Engineer: The target is a DUF6171 family protein from Eubacteriales, possibly just one domain of it. The binder is a nanobody of 119 residues, and both chains are numbered sequentially from their first residue.

Target sequence: MKYICKRCMVFQEDEAELLPKIQSYIDTLDNSIKVHETIYQERLQHCENCSDLINGICKHCGCFVLVRAIKRKLHCPHPKLPKW

Starting binder sequence: QVQLVESGGGLVQAGGSLRLSCTASGRTFHIFFMAWFRQAPGKEREFLATVIFIDDTTYYMDSVKGRFTISRDKGKNTVYLQMDSLKPEDTAVYYCTADPDDDGDDNYWGQGTQVTVSS

Backbone model:
Amino acid sequence: MKYICKRCMVFQEDEAELLPKIQSYIDTLDNSIKVHETIYQERLQHCENCSDLINGICKHCGCFVLVRAIKRKLHCPHPKLPKW
Amino acid sequence: QVQLVESGGGLVQAGGSLRLSCTASGRTFHIFFMAWFRQAPGKEREFLATVIFIDDTTYYMDSVKGRFTISRDKGKNTVYLQMDSLKPEDTAVYYCTADPDDDGDDNYWGQGTQVTVSS
Repeated sequence: MKYICKRCMVFQEDEAELLPKIQSYIDTLDNSIKVHETIYQERLQHCENCSDLINGICKHCGCFVLVRAIKRKLHCPHPKLPKW
Repeated sequence: QVQLVESGGGLVQAGGSLRLSCTASGRTFHIFFMAWFRQAPGKEREFLATVIFIDDTTYYMDSVKGRFTISRDKGKNTVYLQMDSLKPEDTAVYYCTADPDDDGDDNYWGQGTQVTVSS
């Protein structure tokens, strides 16, 4: 069963559909650039426990962590102590 | 390779307004989002606002919500930051960043534009 990072969800009062838009973008990415589901969930769990995550956005890169964490080439954007 | 060029910075009195722009050029087919950051001397880089290119959805940090507006030219790789009701604490170098979505590459960053707000 897939773990869902609650803090990784983006909510704005006037934006009800942001999560589906993020999912649609992820679905367009080539599978070869994505990490395996297990690694993805491990990365998201680090973000869930991180104080720099604000409403699904990491303040270090301005990125939606749901998008950044799936990219194989990338690591946590923390400048000194990347978590993943 | 992608290049980001910010412009529109300058000196403005408190209560004034500025409009920044940032254009992404080079080898990109799509941009997923563009965002604005700023960094004051001796402080950490601060995320301000983002716009998602699919449908122009925007998100703002509370510190600038209501004062700053991010927007873009539809069909172009250009984003704007309209800054109203400027305060001396808004003084910083303003950076744009972009996620060119081809190969899962990292964000690109501009060199920044200085904004100085005098009391």

How does the starting design sit?

Analyst: It uses all three binding loops plus part of its framework. In the first loop, Phe32 rests on the target's Tyr25, Phe64 and Val67, while Phe33 lies against the target's Gly62 and Cys63. Framework Phe37 and Phe47 cover the stretch around the target's Lys59 to Gly62. In the second loop, Ile52 meets the target's Leu18 and Phe64, Asp55 forms a salt bridge with its Lys21, and Tyr59 touches its Gln12, Asn55 and Ile57. The third loop is rich in acids: Asp99, Asp105 and Asp106 pair with the target's Lys71, Lys73 and Arg68.

Engineer: How firm is any of this?

Analyst: Nothing here was measured in a lab: the structures are computed models, and each effect is called from how a structure prediction model scores the interface.

Engineer: The first step changes Phe32 to Tyr, in the first loop. Is it predicted to hurt the binder's grip on the target?

Analyst: No, binding is predicted to hold about steady, so the parent stays as it was. Tyr32 keeps the target's Tyr25 and Val67 but loses Phe64. The likely reason is that the aromatic ring survives, and the added hydroxyl finds no listed partner.

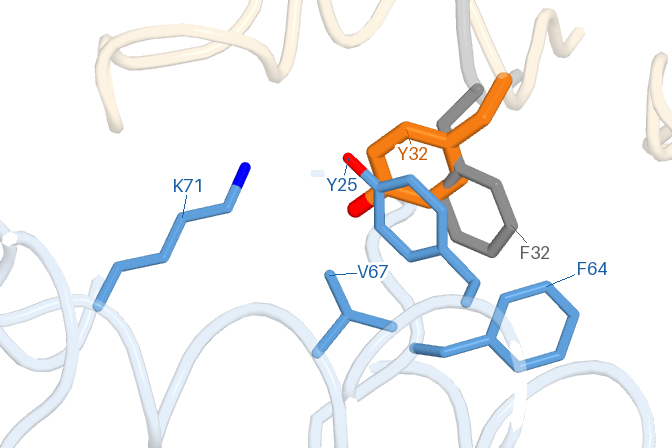
Phe32 to Tyr, with the old side chain in gray, the new one in orange and the target's Tyr25, Phe64, Val67 and Lys71 in blue. Dashes in these pictures mark polar contacts in a single prediction; the text counts only contacts that most of the models share.

Engineer: Next is Asp101 to Thr, in the third loop. Up, down or flat for predicted binding?

Analyst: Flat, more or less, and the parent is kept. Asp101 only grazes the target's Tyr25 and Leu29, whereas Thr101 rests properly on Tyr25. Asp101 has no charged partner to give up, which may be why removing its charge costs little.

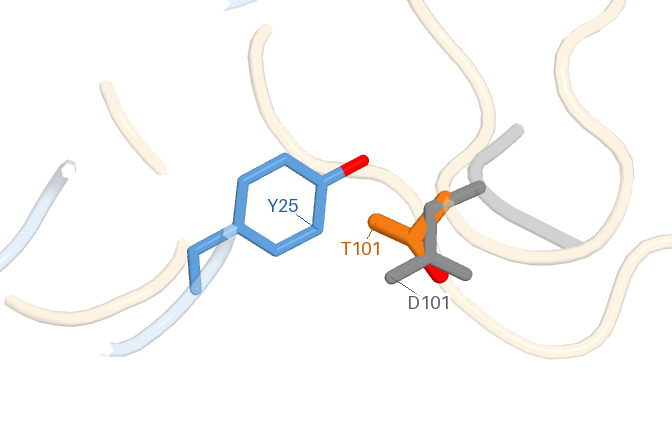
Asp101 to Thr, drawn with the target's Tyr25.

Engineer: Gly104 to Asp, also in the third loop: gain, loss or neutral?

Analyst: Neutral, by prediction, so the parent is unchanged. Gly104 has only glancing contact with the target, while Asp104 settles against its Ile33, Lys71 and Lys73. An acid near two lysines is sensible chemistry, yet no salt bridge appears, which may be why the extra contact brings no clear benefit.

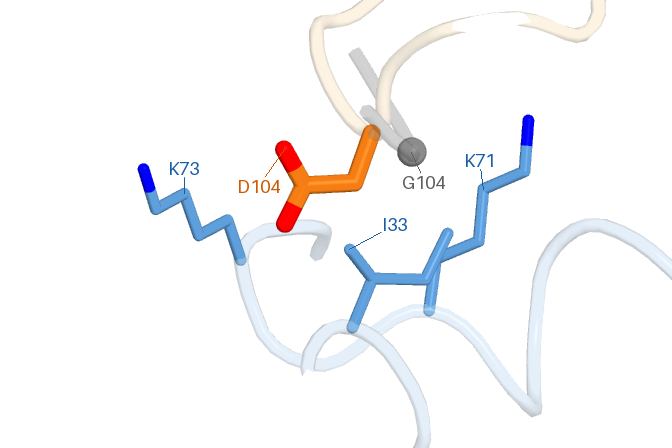
Gly104 to Asp, drawn with the target's Ile33, Lys71 and Lys73.

Engineer: If Phe32 is changed to Trp instead, does the binder lose grip?

Analyst: No, its predicted grip stays about the same, and Phe32 remains in the parent. Trp32 keeps the target's Tyr25, Phe64 and Val67 and adds Ile22. The backbone hydrogen bond from the binder's Thr58 to the target's Gln12 disappears. The pocket seems to accept a larger aromatic without rewarding it.

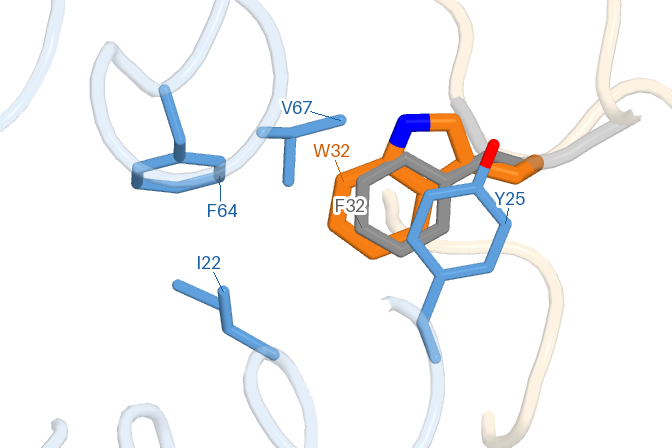
Phe32 to Trp, drawn with the target's Ile22, Tyr25, Phe64 and Val67.

Engineer: The next step takes Asp105 to Pro, in the third loop. Is binding increased, decreased or unchanged?

Analyst: Increased, according to the prediction, and Pro105 is carried into the new parent. This is surprising on charge alone, because Asp105 gives up its salt bridge with the target's Lys73, and Pro105 only brushes Lys73 and Leu74. Elsewhere, the binder's Pro100 now rests on the target's Leu74 and its Ile54 on Lys21, while Arg45 loses its hydrogen bond to the backbone of His60. The new nonpolar contacts may compensate, but the contacts don't settle the matter.

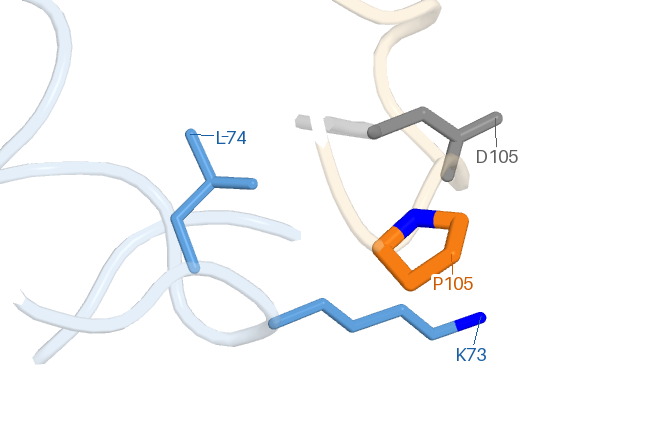
Asp105 to Pro, with the old binder laid onto the new pose and the target's Lys73 and Leu74 drawn.

Engineer: With Pro105 in the parent, how would Pro105 to Trp be expected to fare?

Analyst: Likely worse than the parent, so Pro105 stays. Trp105 makes only slight contact with the target's Leu74, and the binder's Ile54 loses its contact with Lys21. Phe37 does gain Lys59. One inference is that a large aromatic at 105 has too little target surface to rest on.

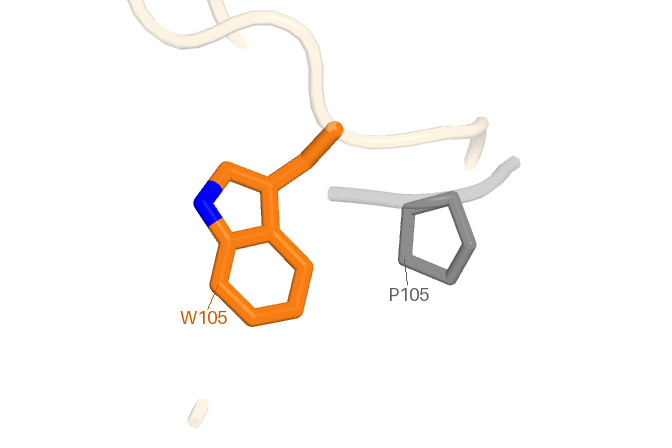
Pro105 to Trp, with the old binder laid onto the new pose and no target residue close enough to be drawn.

Engineer: Back to position 104, this time Gly104 to Val. Would it hurt the predicted grip?

Analyst: No, binding is expected to stay roughly level, and Gly104 is retained. Val104 touches the target's Lys73 and Leu74 as lightly as glycine does. The pose shifts, however: Phe32 picks up the target's Lys21 and Phe33 picks up Phe64, while Phe33 loses Gly62 and Phe37 loses His60 and Cys61. These exchanges may roughly cancel.

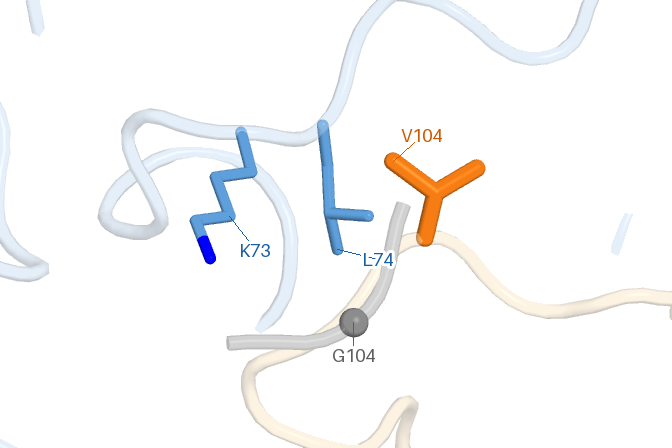
Gly104 to Val, drawn with the target's Lys73 and Leu74.

Engineer: Now Pro100 to Thr, near the start of the third loop. Up, down or flat?

Analyst: Down, in the prediction, so Pro100 stays in the parent. Pro100 rests on the target's Leu74. Thr100 gives that up for a backbone hydrogen bond to Lys71, and the binder's Asp106 moves onto Leu74. A polar side chain probably suits the greasy leucine less well than proline does.

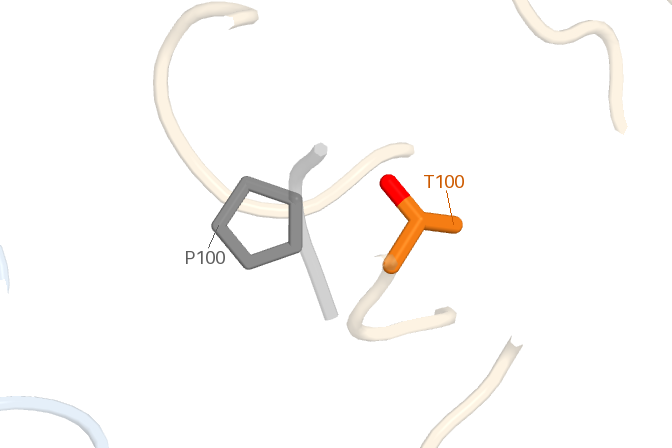
Pro100 to Thr, with the old binder laid onto the new pose and no target residue close enough to be drawn.

Engineer: His30 to Ser, in the first loop: gain, loss or neutral?

Analyst: Gain, by prediction, and Ser30 joins Pro105 in the new parent. His30 barely reaches the target's Tyr25, and Ser30 has no steady contact at all. The one listed gain is distant: the binder's Asp102 now rests on the target's Leu29. That is thin evidence, and the contacts don't really explain the improvement.

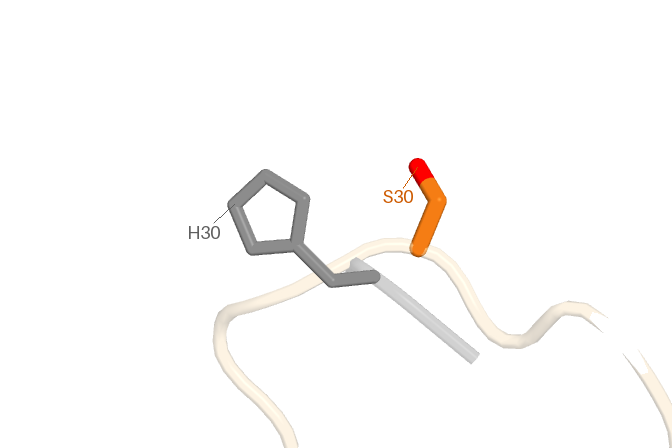
His30 to Ser, with no target residue close enough to be drawn.

Engineer: If Asn107 becomes Asp, late in the third loop, does the binder lose grip?

Analyst: Yes, its grip is predicted to loosen, and Asn107 is kept. The Asn107 side chain hydrogen-bonds to the backbone of the target's Cys61. Asp107 drops that bond and forms a salt bridge with Arg68, but the neighboring Asp106 loses its own salt bridge with the same arginine. The likely result is one acid replacing another, with the Cys61 bond lost in the exchange.

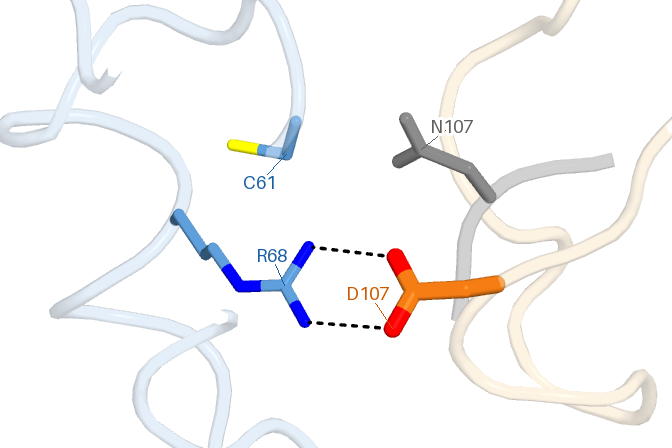
Asn107 to Asp, drawn with the target's Cys61 and Arg68.

Engineer: Phe32 to Leu is the next change. Is predicted binding increased, decreased or unchanged?

Analyst: Decreased, and by a large margin, so Phe32 stays. Leu32 still touches the target's Tyr25 and Val67, so its own contact list looks intact. Elsewhere, Thr50 loses its hydrogen bond to the backbone of Gly62, Asp102 loses Leu29, and Asp103 loses its backbone hydrogen bond to Lys73. Tyr and Trp were both tolerated here, though in an earlier parent, so the missing aromatic ring is the likeliest cause.

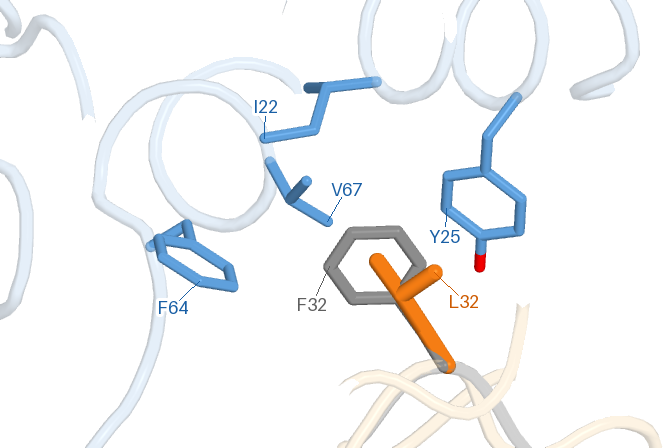
Phe32 to Leu, drawn with the target's Ile22, Tyr25, Phe64 and Val67.

Engineer: How would Asp102 to Glu, in the third loop, be expected to fare against the parent?

Analyst: Likely on par, and the parent is unchanged. Glu102 keeps the target's Leu29, adds Ile33, and its side chain hydrogen-bonds to the backbone of Asp30. The longer acid reaches more of the target, yet the prediction shows no clear benefit, and the contacts don't say why.

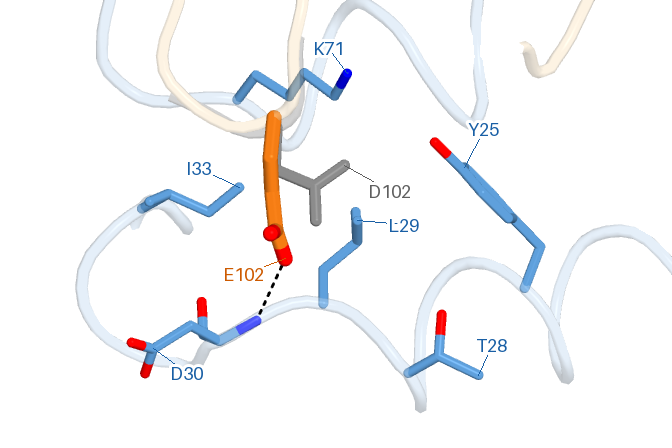
Asp102 to Glu, drawn with the target's Tyr25, Thr28, Leu29, Asp30, Ile33 and Lys71.

Engineer: Moving to the second loop, would Tyr59 to Phe hurt the predicted grip?

Analyst: No, it is predicted to improve it, and Phe59 enters the new parent alongside Pro105 and Ser30. Tyr59 touches the target's Gln12, Asn55 and Ile57. Phe59 gives up Asn55, keeps the other two, and adds Phe11, Leu18 and Phe64. Without its hydroxyl, the ring is probably better matched to this largely nonpolar patch.

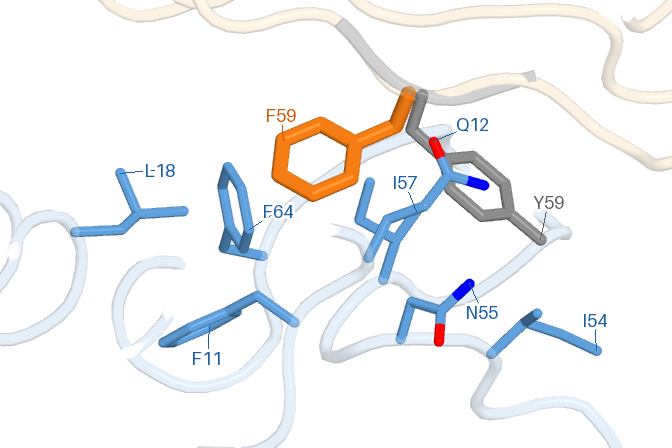
Tyr59 to Phe, drawn with the target's Phe11, Gln12, Leu18, Ile54, Asn55, Ile57 and Phe64.

Engineer: Pro105 to Trp comes around again, now in the parent with Ser30 and Phe59. Up, down or flat?

Analyst: Down again, by prediction, and Pro105 stays. Trp105 only skims the target's Lys71 and Leu74. The binder's Pro100 loses Leu74, and Asp103 loses its backbone hydrogen bond to Lys73. Asp99 regains a salt bridge with Lys71, but that doesn't appear to make up the difference. The bulky ring still finds little to rest on.

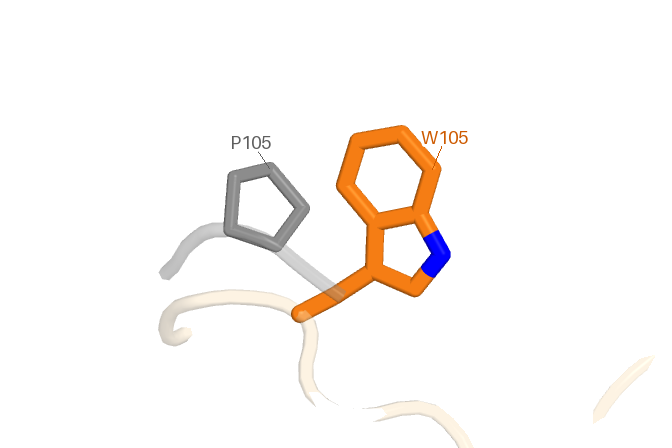
Pro105 to Trp in the later parent, with the old binder laid onto the new pose and no target residue close enough to be drawn.

Engineer: Pro100 to Thr also returns in this parent. Gain, loss or neutral?

Analyst: Loss, in the prediction, so Pro100 is retained. As before, Thr100 trades the target's Leu74 for a backbone hydrogen bond to Lys71. Asn107 also loses its bond to the backbone of Cys61, and Ile54 loses Tyr25. A new salt bridge from Asp99 to Lys71 doesn't rescue the result. The same inference holds: Leu74 favors a nonpolar neighbor.

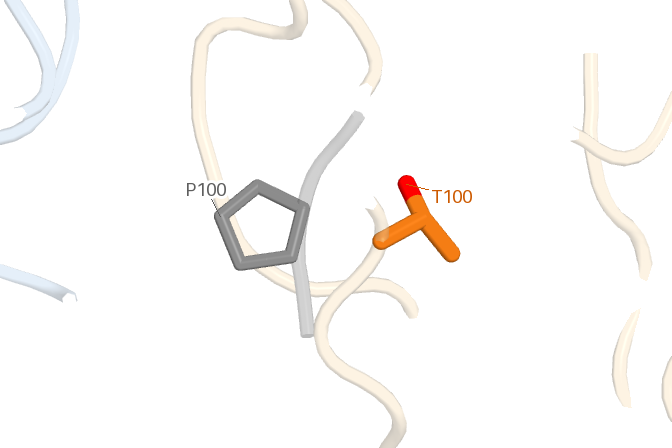
Pro100 to Thr in the later parent, with the old binder laid onto the new pose and no target residue close enough to be drawn.

Engineer: If Gly104 is changed to Gln, does the binder lose grip?

Analyst: Yes, its grip is predicted to loosen, and Gly104 stays. Gln104 touches the target's Lys73 and Leu74 no more firmly than glycine does. Meanwhile Ile54 loses Tyr25 and Asp103 loses its backbone hydrogen bond to Lys73. Perhaps the longer polar chain takes up room without finding a partner.

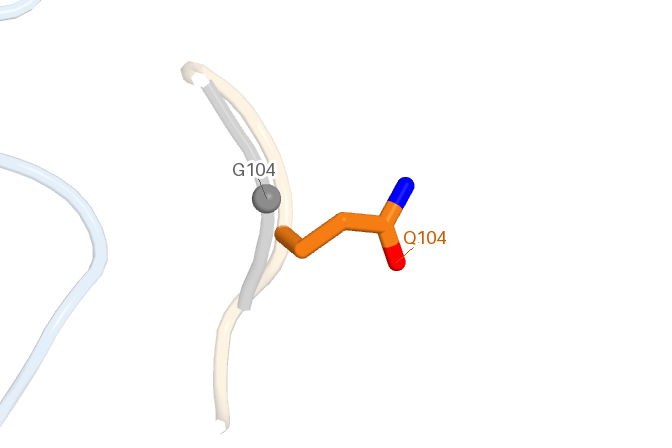
Gly104 to Gln, with no target residue close enough to be drawn.

Engineer: Phe33 to Leu, in the first loop: is binding increased, decreased or unchanged?

Analyst: Decreased, with a large predicted drop, so Phe33 stays. Phe33 lies on the target's Gly62 and Cys63, while Leu33 leaves both and touches Phe64 instead. Pro100 also loses Leu74, and Asp103 loses its backbone hydrogen bond to Lys73. Leucine is greasy too, so the smaller, non-aromatic shape is the probable problem.

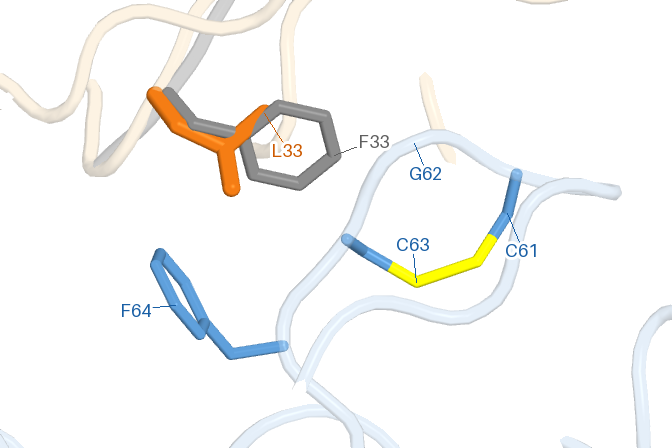
Phe33 to Leu, drawn with the target's Cys61, Gly62, Cys63 and Phe64.

Engineer: And Thr58 to Pro, in the second loop: how would it be expected to fare against the parent?

Analyst: Likely on par, and Thr58 is kept. Both residues make only light contact with the target's Gln12, and the one listed loss is Ile54's contact with Tyr25. With so little resting on this side chain, a flat result is unsurprising.

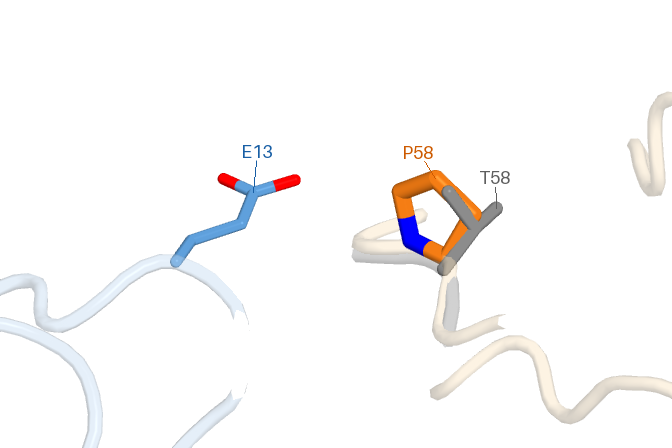
Thr58 to Pro, drawn with the target's Glu13.

Engineer: Which design finishes as the best?

Analyst: The parent carrying Asp105 to Pro, His30 to Ser and Tyr59 to Phe. It is predicted to be far better than the starting design, and its modelled interface is confident, though real binding remains unknown.

Final binder sequence: QVQLVESGGGLVQAGGSLRLSCTASGRTFSIFFMAWFRQAPGKEREFLATVIFIDDTTFYMDSVKGRFTISRDKGKNTVYLQMDSLKPEDTAVYYCTADPDDDGPDNYWGQGTQVTVSS

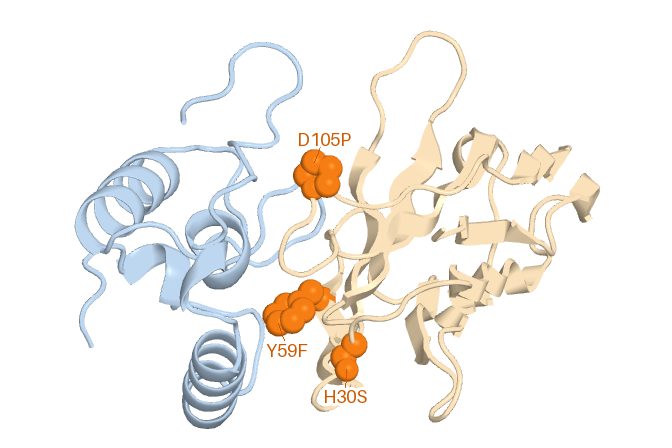
The whole final complex, with the target in pale blue, the binder in pale orange and the side chains that differ from the start as orange spheres.

Engineer: So what does this target want from a binder?

Analyst: The predictions favor aromatic residues at the center. Position 32 should stay aromatic against the target's Tyr25 and Val67: Phe, Tyr and Trp score alike, while Leu falls far behind. Position 33 favors Phe over Leu against Gly62 and Cys63. Position 59 favors Phe over Tyr, beside the target's Phe11, Leu18, Ile57 and Phe64.

At the edge, the predictions favor Pro100 against Leu74 and Asn107 for its bond to the Cys61 backbone. Asp55 and Asp106 pair with Lys21 and Arg68 in the final model, but neither was varied, so their value is untested.

Charge needs restraint. The target offers many lysines, yet Pro105 outscores an acid that had a salt bridge, and a second acid at 107 displaces the one already serving Arg68. Bulky Trp at 105 and polar Thr at 100 are best avoided, as both do worse in two different parents. Gly104 is safest left alone: Asp and Val bring no clear gain, and Gln does worse. Ser30 is favored over His, for reasons the contacts leave open.